# Designing a nanobody against ATP synthase F1 subunit epsilon

Target, ATP synthase F1 subunit epsilon from Chloroflexota: MMADLPERMVLEVVTPEGVVLREKARELLVEASDGWIGILPGHAPLIARLKGGVLEYEGDDGRRHVTIGEGTLKVRPEKVTVLTRTAILR
Starting nanobody: QVQLQESGGGLVQAGGSLRLSCTASGRTSRIFGMGWFRQAPGKEREFVATVILGGGRTDYADSVKGRFTISRDNAKNTVYLQMNSLKPEDTAVYYCAAVEFGGRVSSESSYYWGQGTQVTVSS

Backbone model:
């Protein structure tokens, strides 16, 4: 079963300005309203509220982080979408 | 299938210090956070401190902030709790906890737990 899970998921960060980040990620850590959530590729559907904070992910070029505002985290097995008012890429 | 082993508990006078350790074994690549909870006699278990293993970000209960420091050594799958300026009200069994990917830090029902280590602070 574990051998059938995708190795990467698509991470998109979307603001009113559009898609500001689209990356392949091997893991995602995000600071949701009730605490940190860890997401791996293949995660079951999940929706969580974001209060503003940090999103960290492991991509092909290493570990990166994004400061995000309030919004919504929307998880699908192969894609994660962060809908947020603001995003600051670091 | 993660096992947690605490160490470092004991008896200490008020104002003193102790350092707790917790080493994870088993499928440790599935863990994204580790932390400490404590339970005093007759009370509910309470959050003490947590660290997110990927980025190293920490959080503390208000009652210990400024006195306790959580840190990690990812190469050893170990987290530490440095407890300074200990007070009698810090007396409790301290439990190491770990949260795996797919879980939430706020959802204690999905944690792996250690067996606990006793900390006693005498006046």
């Amino acid at each position: 079963m574990m051998a059938d899970l995708p190795e990467r998921m698509v991470l998109e960060v979307v603001t009113p300005e559009g898609v500001v980040l689209r990356e392949k990620a091997r893991e995602l850590l995000v600071e949701a309203s009730d605490g940190w959530i860890g997401i791996l590729p293949g995660h079951a559907p999940l929706i969580a509220r974001l209060k503003g904070g940090v999103l960290e992910y492991e991509g092909d070029d290493g570990r990166r982080h994004v400061t995000i505002g309030e919004g919504t985290l929307k998880v699908r097995p192969e894609k994660v979408t962060v809908l947020t008012r603001t995003a600051i890429l670091r | 299938q993660v096992q947690l082993q605490e160490s470092g508990g004991g008896l200490v006078q008020a104002g003193g210090s102790l350092r707790l350790s917790c080493t994870a074994s088993g499928r440790t690549s599935r863990i994204f956070g580790m932390g400490w909870f404590r339970q005093a006699p007759g009370k509910e278990r309470e959050f003490v401190a947590t660290v997110i293993l990927g980025g190293g970000r920490t959080d503390y209960a208000d009652s210990v902030k400024g006195r306790f420091t959580i840190s990690r050594d990812n190469a050893k799958n170990t987290v530490y709790l440095q407890m300074n300026s200990l007070k009698p009200e810090d007396t409790a069994v301290y439990y190491c906890a770990a949260v795996e990917f797919g879980g939430r830090v706020s959802s204690e029902s999905s944690y792996y737990w250690g067996q606990g280590t006793q900390v006693t602070v005498s006046s």

Every structure and binding effect described here is computed, not measured; the effects are plausible, but they are only predictions.

## CDR3 alongside W36

Per the model, binding after G103S + V105L, relative to the starting nanobody, moves sharply upward. The double mutant becomes the current lead. Both positions are in CDR3, the binder's third variable loop (numbering is sequential along each chain). Before the change, binder V105 pairs backbone to backbone with target W36 and rests its side chain on the same residue. L105 keeps both contacts. Residue 103 only grazes target W36, I37 and G38, as glycine and as serine alike. The contact types therefore don't explain the size of the gain. One possible reason is that leucine, larger than valine, offers W36 more hydrophobic surface, but the two mutations arrive together and neither can be credited alone.

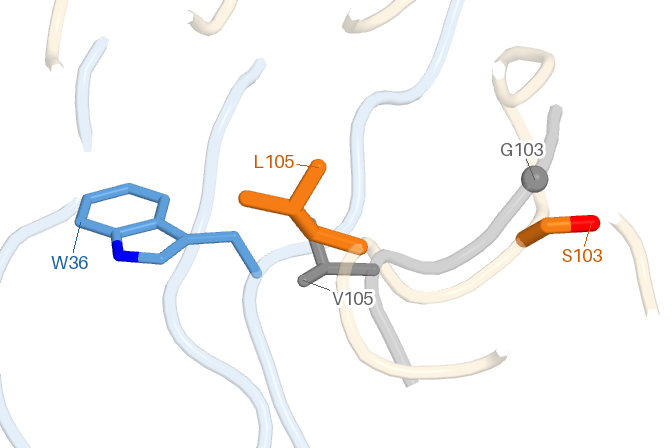
G103S + V105L in CDR3, with target residue W36; the old side chains are gray, the new ones orange and the target blue. In every panel, a dashed line is a polar contact in that particular model; the text goes by what most predictions agree on, which may be fewer bonds.

## CDR1 on the hydrophobic strand

Introduced into the current lead, F32L is predicted to produce a large loss in binding to the target, so the lead stays as it was. F32 is in CDR1, where its ring lies against target L29, W36, I37 and G38. With leucine there, the model no longer places the binder on the target with any confidence, so no replacement contacts can be read. Leucine is still hydrophobic, which suggests that greasiness alone isn't enough here and that the size and flatness of the aromatic ring matter too.

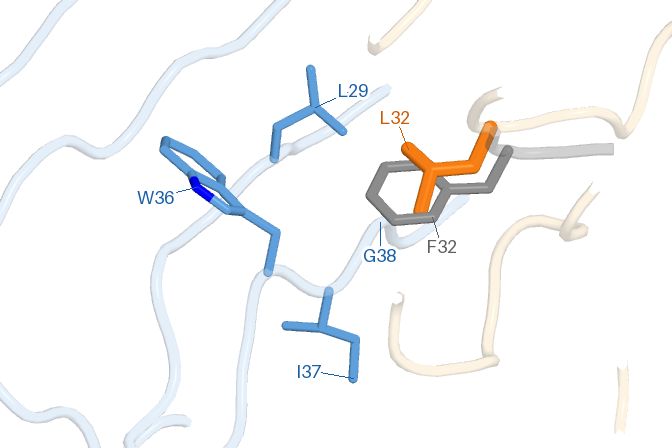
F32L in CDR1, with target residues L29, W36, I37 and G38.

## The charged rim: E56 and D34

The way I see it, R57Y + S106F is a large predicted loss for binding, and the lead is unchanged. In the lead, CDR2 residue R57 sits against target W36 and forms a salt bridge with target E56. CDR3 residue S106 uses its side chain to hydrogen-bond the backbone of target D34. The variant has no reliably modelled arrangement on the target. Tyrosine can't carry arginine's positive charge to E56, and phenylalanine has no hydroxyl to offer D34, so a polar contact is probably lost at each end. The pair doesn't show which loss matters more.

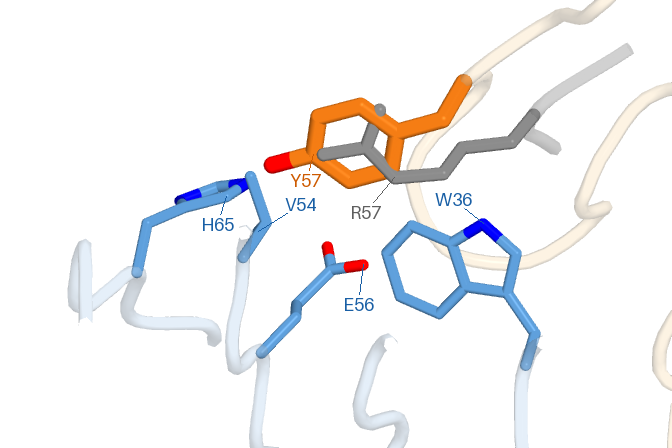
R57Y in CDR2, with target residues W36, V54, E56 and H65.

All told, the R104I + L105I + S106V variant is predicted to bind the target much more weakly, and it isn't carried forward. These are three neighbors in CDR3. In the lead, R104 forms a salt bridge with target D34 and also lies against A32 and I37; L105 pairs with W36 and covers it; S106 hydrogen-bonds the D34 backbone. The model finds no dependable placement for the triple mutant. All three new side chains are purely hydrophobic, so a likely cause is that the acidic D34 loses its polar partners. L105I may contribute as well, and the combination can't separate them.

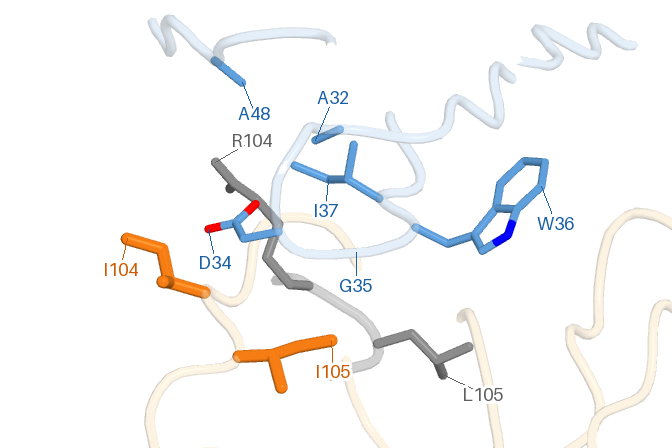
R104I and L105I in CDR3, with the variant laid onto the earlier design's pose, near target residues A32, D34, G35, W36, I37 and A48.

## CDR2 and CDR1 over L29 and W36

Per the model, binding after I52T, relative to the current lead, moves downward, and the lead stands. The loss is plain rather than large. I52 is in CDR2, where it rests on target L29 and W36, and threonine at the same position is modelled touching the same two residues. The list of contacts therefore doesn't account for the drop. Threonine is smaller and more polar than isoleucine, so it probably buries less hydrophobic surface against a greasy pair of neighbors.

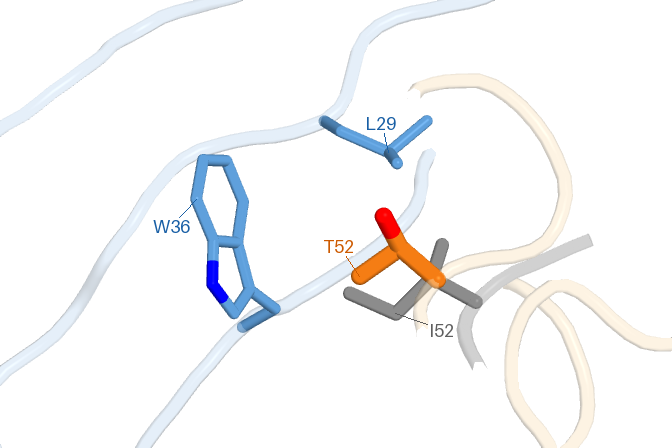
I52T in CDR2, with target residues L29 and W36.

Introduced into the current lead, F32W + S106T is predicted to produce a large loss in binding to the target, and the lead holds. F32 covers target L29, W36, I37 and G38, while the S106 side chain hydrogen-bonds the D34 backbone. Neither contact can be traced in the variant, because its position on the target is too uncertain. Tryptophan is aromatic but bulkier than phenylalanine, so it may not fit the space F32 fills. Threonine keeps a hydroxyl but adds a methyl group. Either change could be responsible.

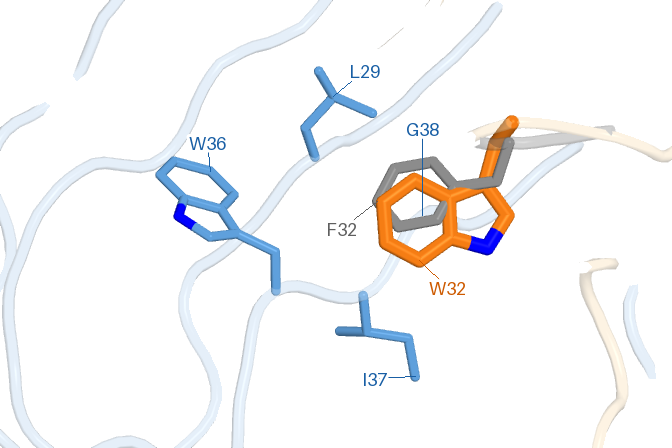
F32W in CDR1, with the variant laid onto the earlier design's pose, near target residues L29, W36, I37 and G38.

## The backbone pairing at G38

The way I see it, G102K is a large predicted loss for binding, and the lead remains in place. G102 is in CDR3, and its backbone pairs with the backbone of target G38. Once lysine is there, the model can't settle on a trustworthy complex. Glycine has no side chain, whereas lysine brings a long, positively charged one. The likeliest reading is that this extra bulk, charge or both are poorly tolerated where the two chains run so close together.

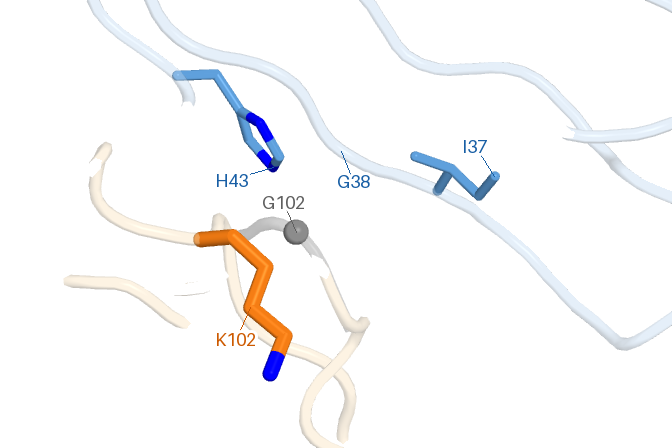
G102K in CDR3, with target residues I37, G38 and H43.

All told, the F32Q variant is predicted to bind the target much more weakly, and the lead doesn't change. This is the CDR1 position that lies across target L29, W36, I37 and G38. The variant's pose is too unsure for any new contact to be assigned. Glutamine is polar and has no ring, so it probably pays a cost for facing a mostly hydrophobic surface and gives little back.

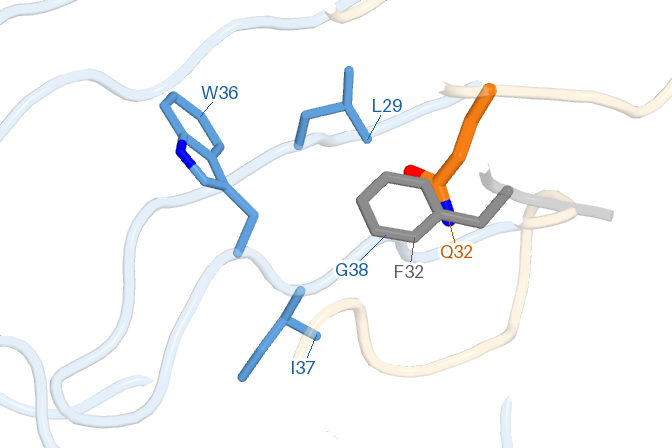
F32Q in CDR1, with target residues L29, W36, I37 and G38.

Per the model, binding after G54Y + G102Y, relative to the current lead, moves sharply downward, so the lead is kept. G54 is in CDR2 and makes only slight contact with target E27, L29 and R63. G102 is the CDR3 residue whose backbone pairs with target G38. The model offers no convincing complex for the variant. Two glycines become large aromatic residues at once, and crowding is a reasonable suspicion at either place, though the pair can't say which one does the damage.

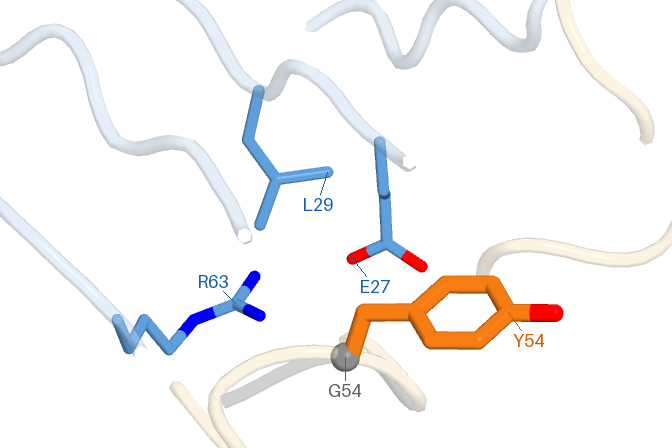
G54Y in CDR2, with the variant laid onto the earlier design's pose, near target residues E27, L29 and R63.

## CDR1 again, and its neighbors

Introduced into the current lead, F32Y is predicted to produce a loss in binding to the target, and the lead stays. The loss is plain, not large, and this time the complex can be read. Y32 still lies against target L29, I37 and G38. It no longer rests on the W36 side chain, but its own side chain now hydrogen-bonds the W36 backbone. Elsewhere, binder F101 picks up a contact with target L29. The gains evidently don't make up for the change. Tyrosine keeps the ring but adds a polar hydroxyl, which may suit this greasy patch less well.

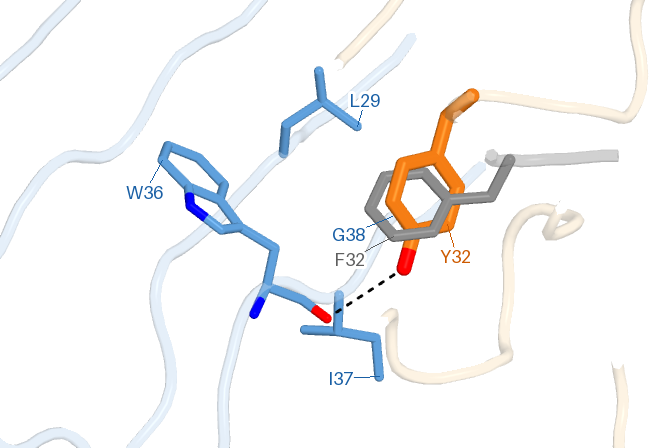
F32Y in CDR1, with target residues L29, W36, I37 and G38.

The way I see it, F32H + R57S + R104L is a large predicted loss for binding, and it goes no further. In the lead, F32 covers the hydrophobic strand, R57 pairs with target E56 and lies on W36, and R104 pairs with target D34 while touching A32 and I37. The triple mutant can't be positioned with confidence. Histidine is smaller and more polar than phenylalanine, and neither serine nor leucine carries a positive charge. The variant thus gives up hydrophobic cover and both salt bridges together, with no way to weigh one against another.

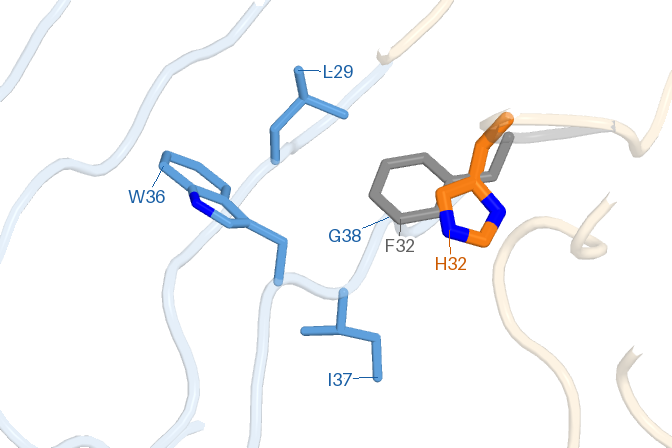
F32H in CDR1, with the variant laid onto the earlier design's pose, near target residues L29, W36, I37 and G38.

## The CDR2 glycine near E27 and R63

All told, the G54E + L105Y variant is predicted to bind the target much more weakly, and the lead carries on. G54 lightly touches target E27, L29 and R63 from CDR2, and L105 pairs with and covers target W36 from CDR3. No firm arrangement emerges for the variant. Glutamate adds a negative charge near both the acidic E27 and the basic R63, so its electrostatic effect is hard to call. Tyrosine is larger and more polar than leucine. The loss can't be assigned to either mutation.

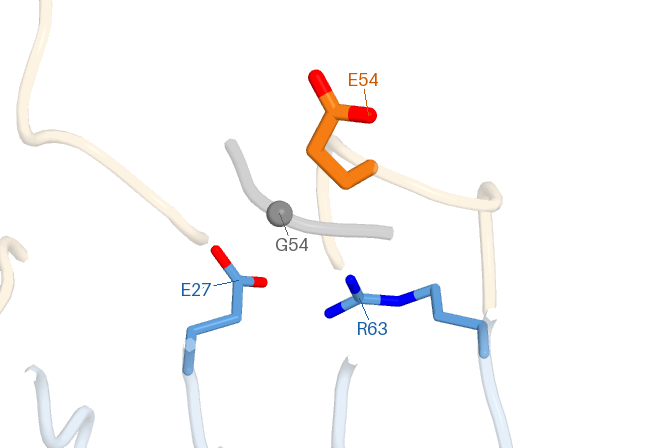
G54E in CDR2, with target residues E27 and R63.

Per the model, binding after G54I, relative to the current lead, moves sharply downward, and the lead is untouched. Here the CDR2 glycine changes alone, so the predicted loss belongs to this position. G54 has only faint contact with target E27, L29 and R63, yet replacing it leaves the model without a confident complex. Isoleucine adds a bulky side chain where there was none, and lack of room is the simplest inference.

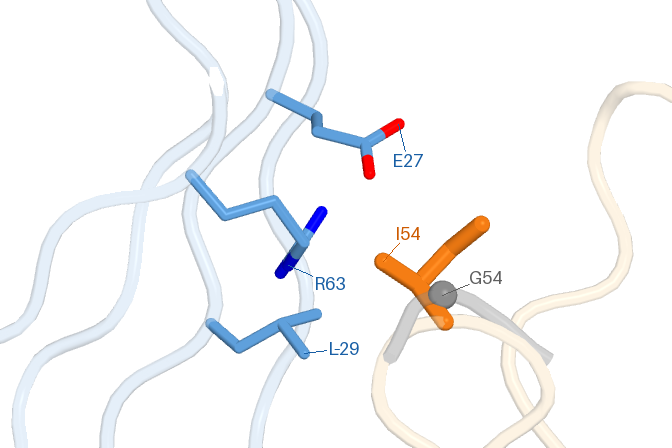
G54I in CDR2, with target residues E27, L29 and R63.

## CDR3 from E27 to D34

Introduced into the current lead, R57S + G102F + R104W is predicted to produce a large loss in binding to the target, leaving the lead in place. R57 and R104 hold salt bridges with target E56 and D34, and the G102 backbone pairs with target G38. The variant's complex isn't modelled reliably enough to show what replaces them. Both positive charges disappear and a glycine gains a large ring, so lost charge and crowding are both plausible causes, and they can't be told apart here.

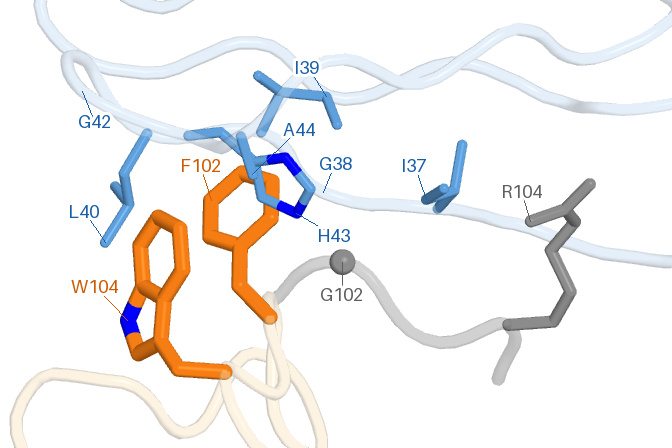
R104W and G102F in CDR3, with the variant laid onto the earlier design's pose, near target residues I37, G38, I39, L40, G42, H43 and A44.

The way I see it, F101Y + S103R + S107P is a predicted gain for binding, and the triple mutant becomes the current lead. The gain is plain in size. In CDR3, F101 lies against target E27, G38, I39 and L40. Y101 keeps all four contacts and adds a hydrogen bond to E27. R103 grazes target W36, I37 and G38 just as S103 did, and residue 107 has no steady contact with the target before or after. The new bond is the one visible improvement, and tyrosine's mix of ring and hydroxyl seems suited to a site with both greasy and acidic residues. Still, the other two mutations may share in the effect.

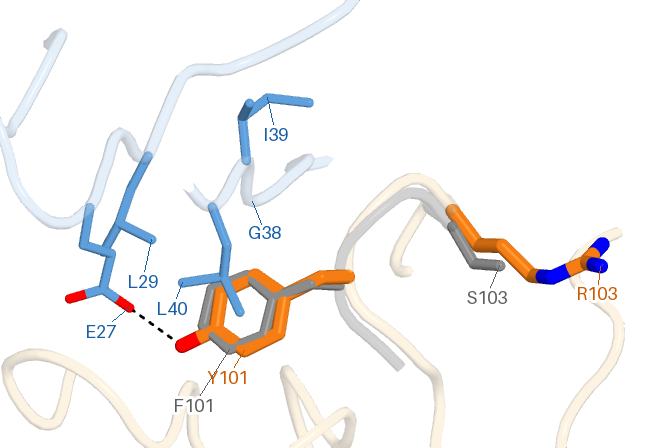
F101Y and S103R in CDR3, with target residues E27, L29, G38, I39 and L40.

All told, the R57L + Y101K + L105I variant is predicted to bind the target much more weakly, and the lead is retained. It removes the R57 charge facing target E56, replaces the Y101 ring that lies over G38, I39 and L40 and bonds to E27, and reshapes the leucine on W36. The model gives no clear picture of the result. Lysine could in principle attract the acidic E27, but it has no aromatic ring to cover the hydrophobic neighbors. That may be part of the loss, alongside the other two changes.

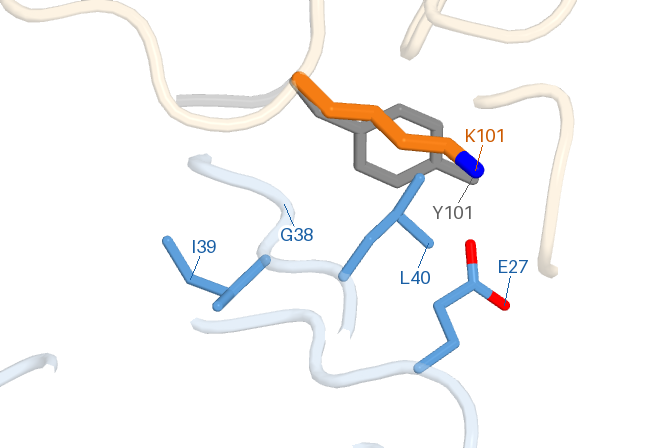
Y101K in CDR3, with the variant laid onto the earlier design's pose, near target residues E27, G38, I39 and L40.

Per the model, binding after G54P + G55K + Y101I, relative to the current lead, moves sharply downward, and the lead survives. G54 and G55 are neighboring CDR2 glycines that only brush the target, G54 at E27, L29 and R63 and G55 at R63. Y101 makes the broader CDR3 contact and the E27 hydrogen bond. The variant's placement is left unresolved. Proline is rigid where glycine is flexible, lysine puts a positive charge near the positive R63, and isoleucine loses both ring and hydroxyl. Any of these could hurt, and the set doesn't isolate one.

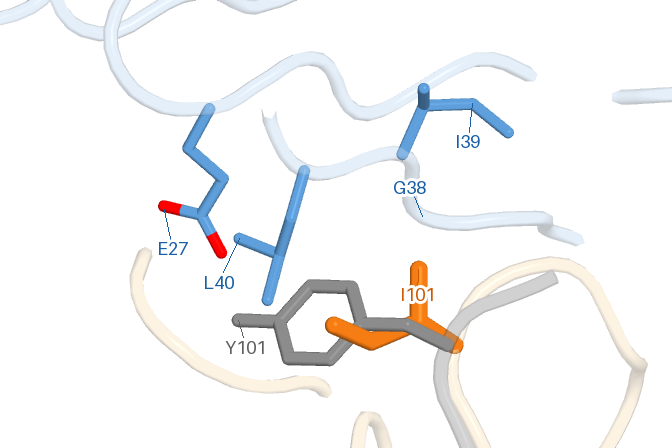
Y101I in CDR3, with the variant laid onto the earlier design's pose, near target residues E27, G38, I39 and L40.

## The W36 and D34 end of CDR3

Introduced into the current lead, L105F is predicted to produce a large loss in binding to the target, and the lead stays put. This mutation is tested alone, and its contacts can be read. L105 pairs with the W36 backbone and covers the side chain. F105 loses that pairing and keeps only slight contact with target D34 and W36, while nearby binder R104 loses its contact with A32. Phenylalanine is hydrophobic too, so its larger, rigid ring is the likelier problem.

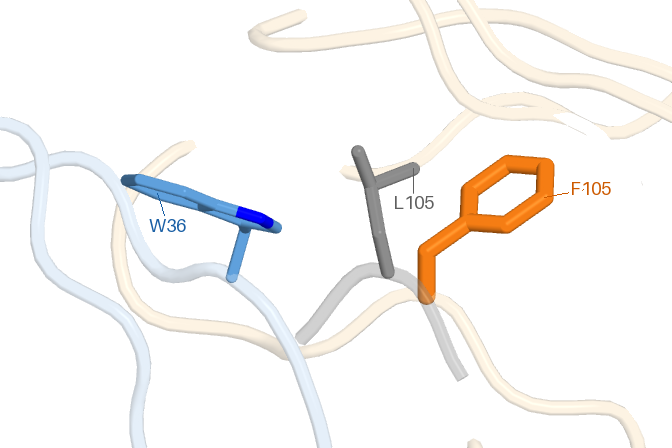
L105F in CDR3, with target residue W36.

The way I see it, R104Y is a predicted gain for binding, and it becomes the current lead. The improvement is plain in size. R104 forms a salt bridge with target D34 and lies against A32, D34 and I37. Y104 gives up the salt bridge and the A32 contact, keeps D34 and I37, and adds G35. An aromatic ring that also carries a hydroxyl may suit this mixed patch better than a charge does, although the contacts alone don't prove it.

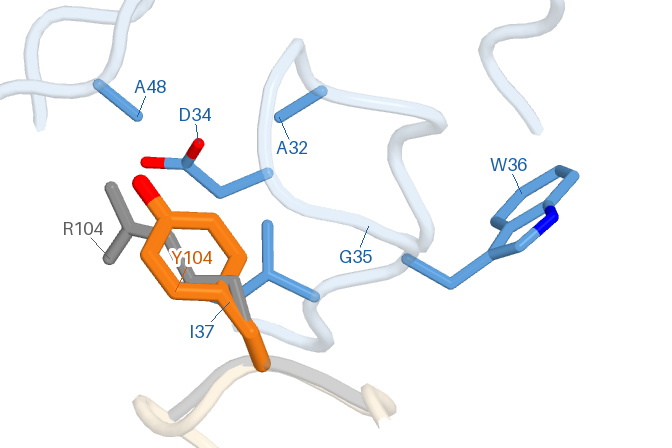
R104Y in CDR3, with target residues A32, D34, G35, W36, I37 and A48.

That variant is the best design overall. It differs from the starting nanobody by F101Y, G103R, R104Y, V105L and S107P, and its predicted improvement over the start is large. Confidence in its modelled interface is only moderate.

Best design: QVQLQESGGGLVQAGGSLRLSCTASGRTSRIFGMGWFRQAPGKEREFVATVILGGGRTDYADSVKGRFTISRDNAKNTVYLQMNSLKPEDTAVYYCAAVEYGRYLSPESSYYWGQGTQVTVSS

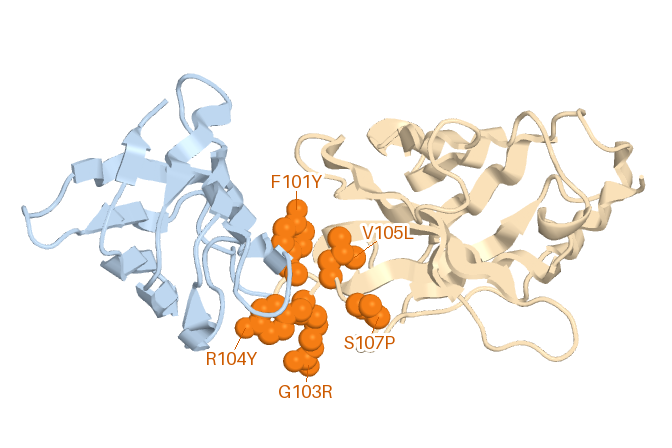
The whole final complex, with the target pale blue, the binder pale orange and the side chains that differ from the start shown as orange spheres.

## What this target wants from a binder

The predictions favor a hydrophobic core over target L29, W36, I37 and G38, bordered by a few well-placed polar contacts. At position 32, keep phenylalanine. Leucine, glutamine and tyrosine all lose when tested alone, tyrosine least severely; tryptophan and histidine appear only in losing combinations. At position 52, isoleucine is favored over the smaller, more polar threonine.

In CDR3, the predictions favor tyrosine at 101, where it covers G38, I39 and L40 and reaches E27, though it arrived with two other mutations. Leucine is the best residue seen at 105, with the same caution. Phenylalanine there is clearly unfavorable, while isoleucine and tyrosine fail only in company. At 104, tyrosine outdoes arginine in a direct test, so a salt bridge to D34 isn't essential.

Leave the glycines at 54 and 102 alone: isoleucine at 54 and lysine at 102 are each costly by themselves, and the larger residues tried there in combinations do no better. Position 55 is less certain, since its only change came with two others. Keeping R57 and S106 is the cautious choice, because every design that replaces either one loses, but always alongside other changes.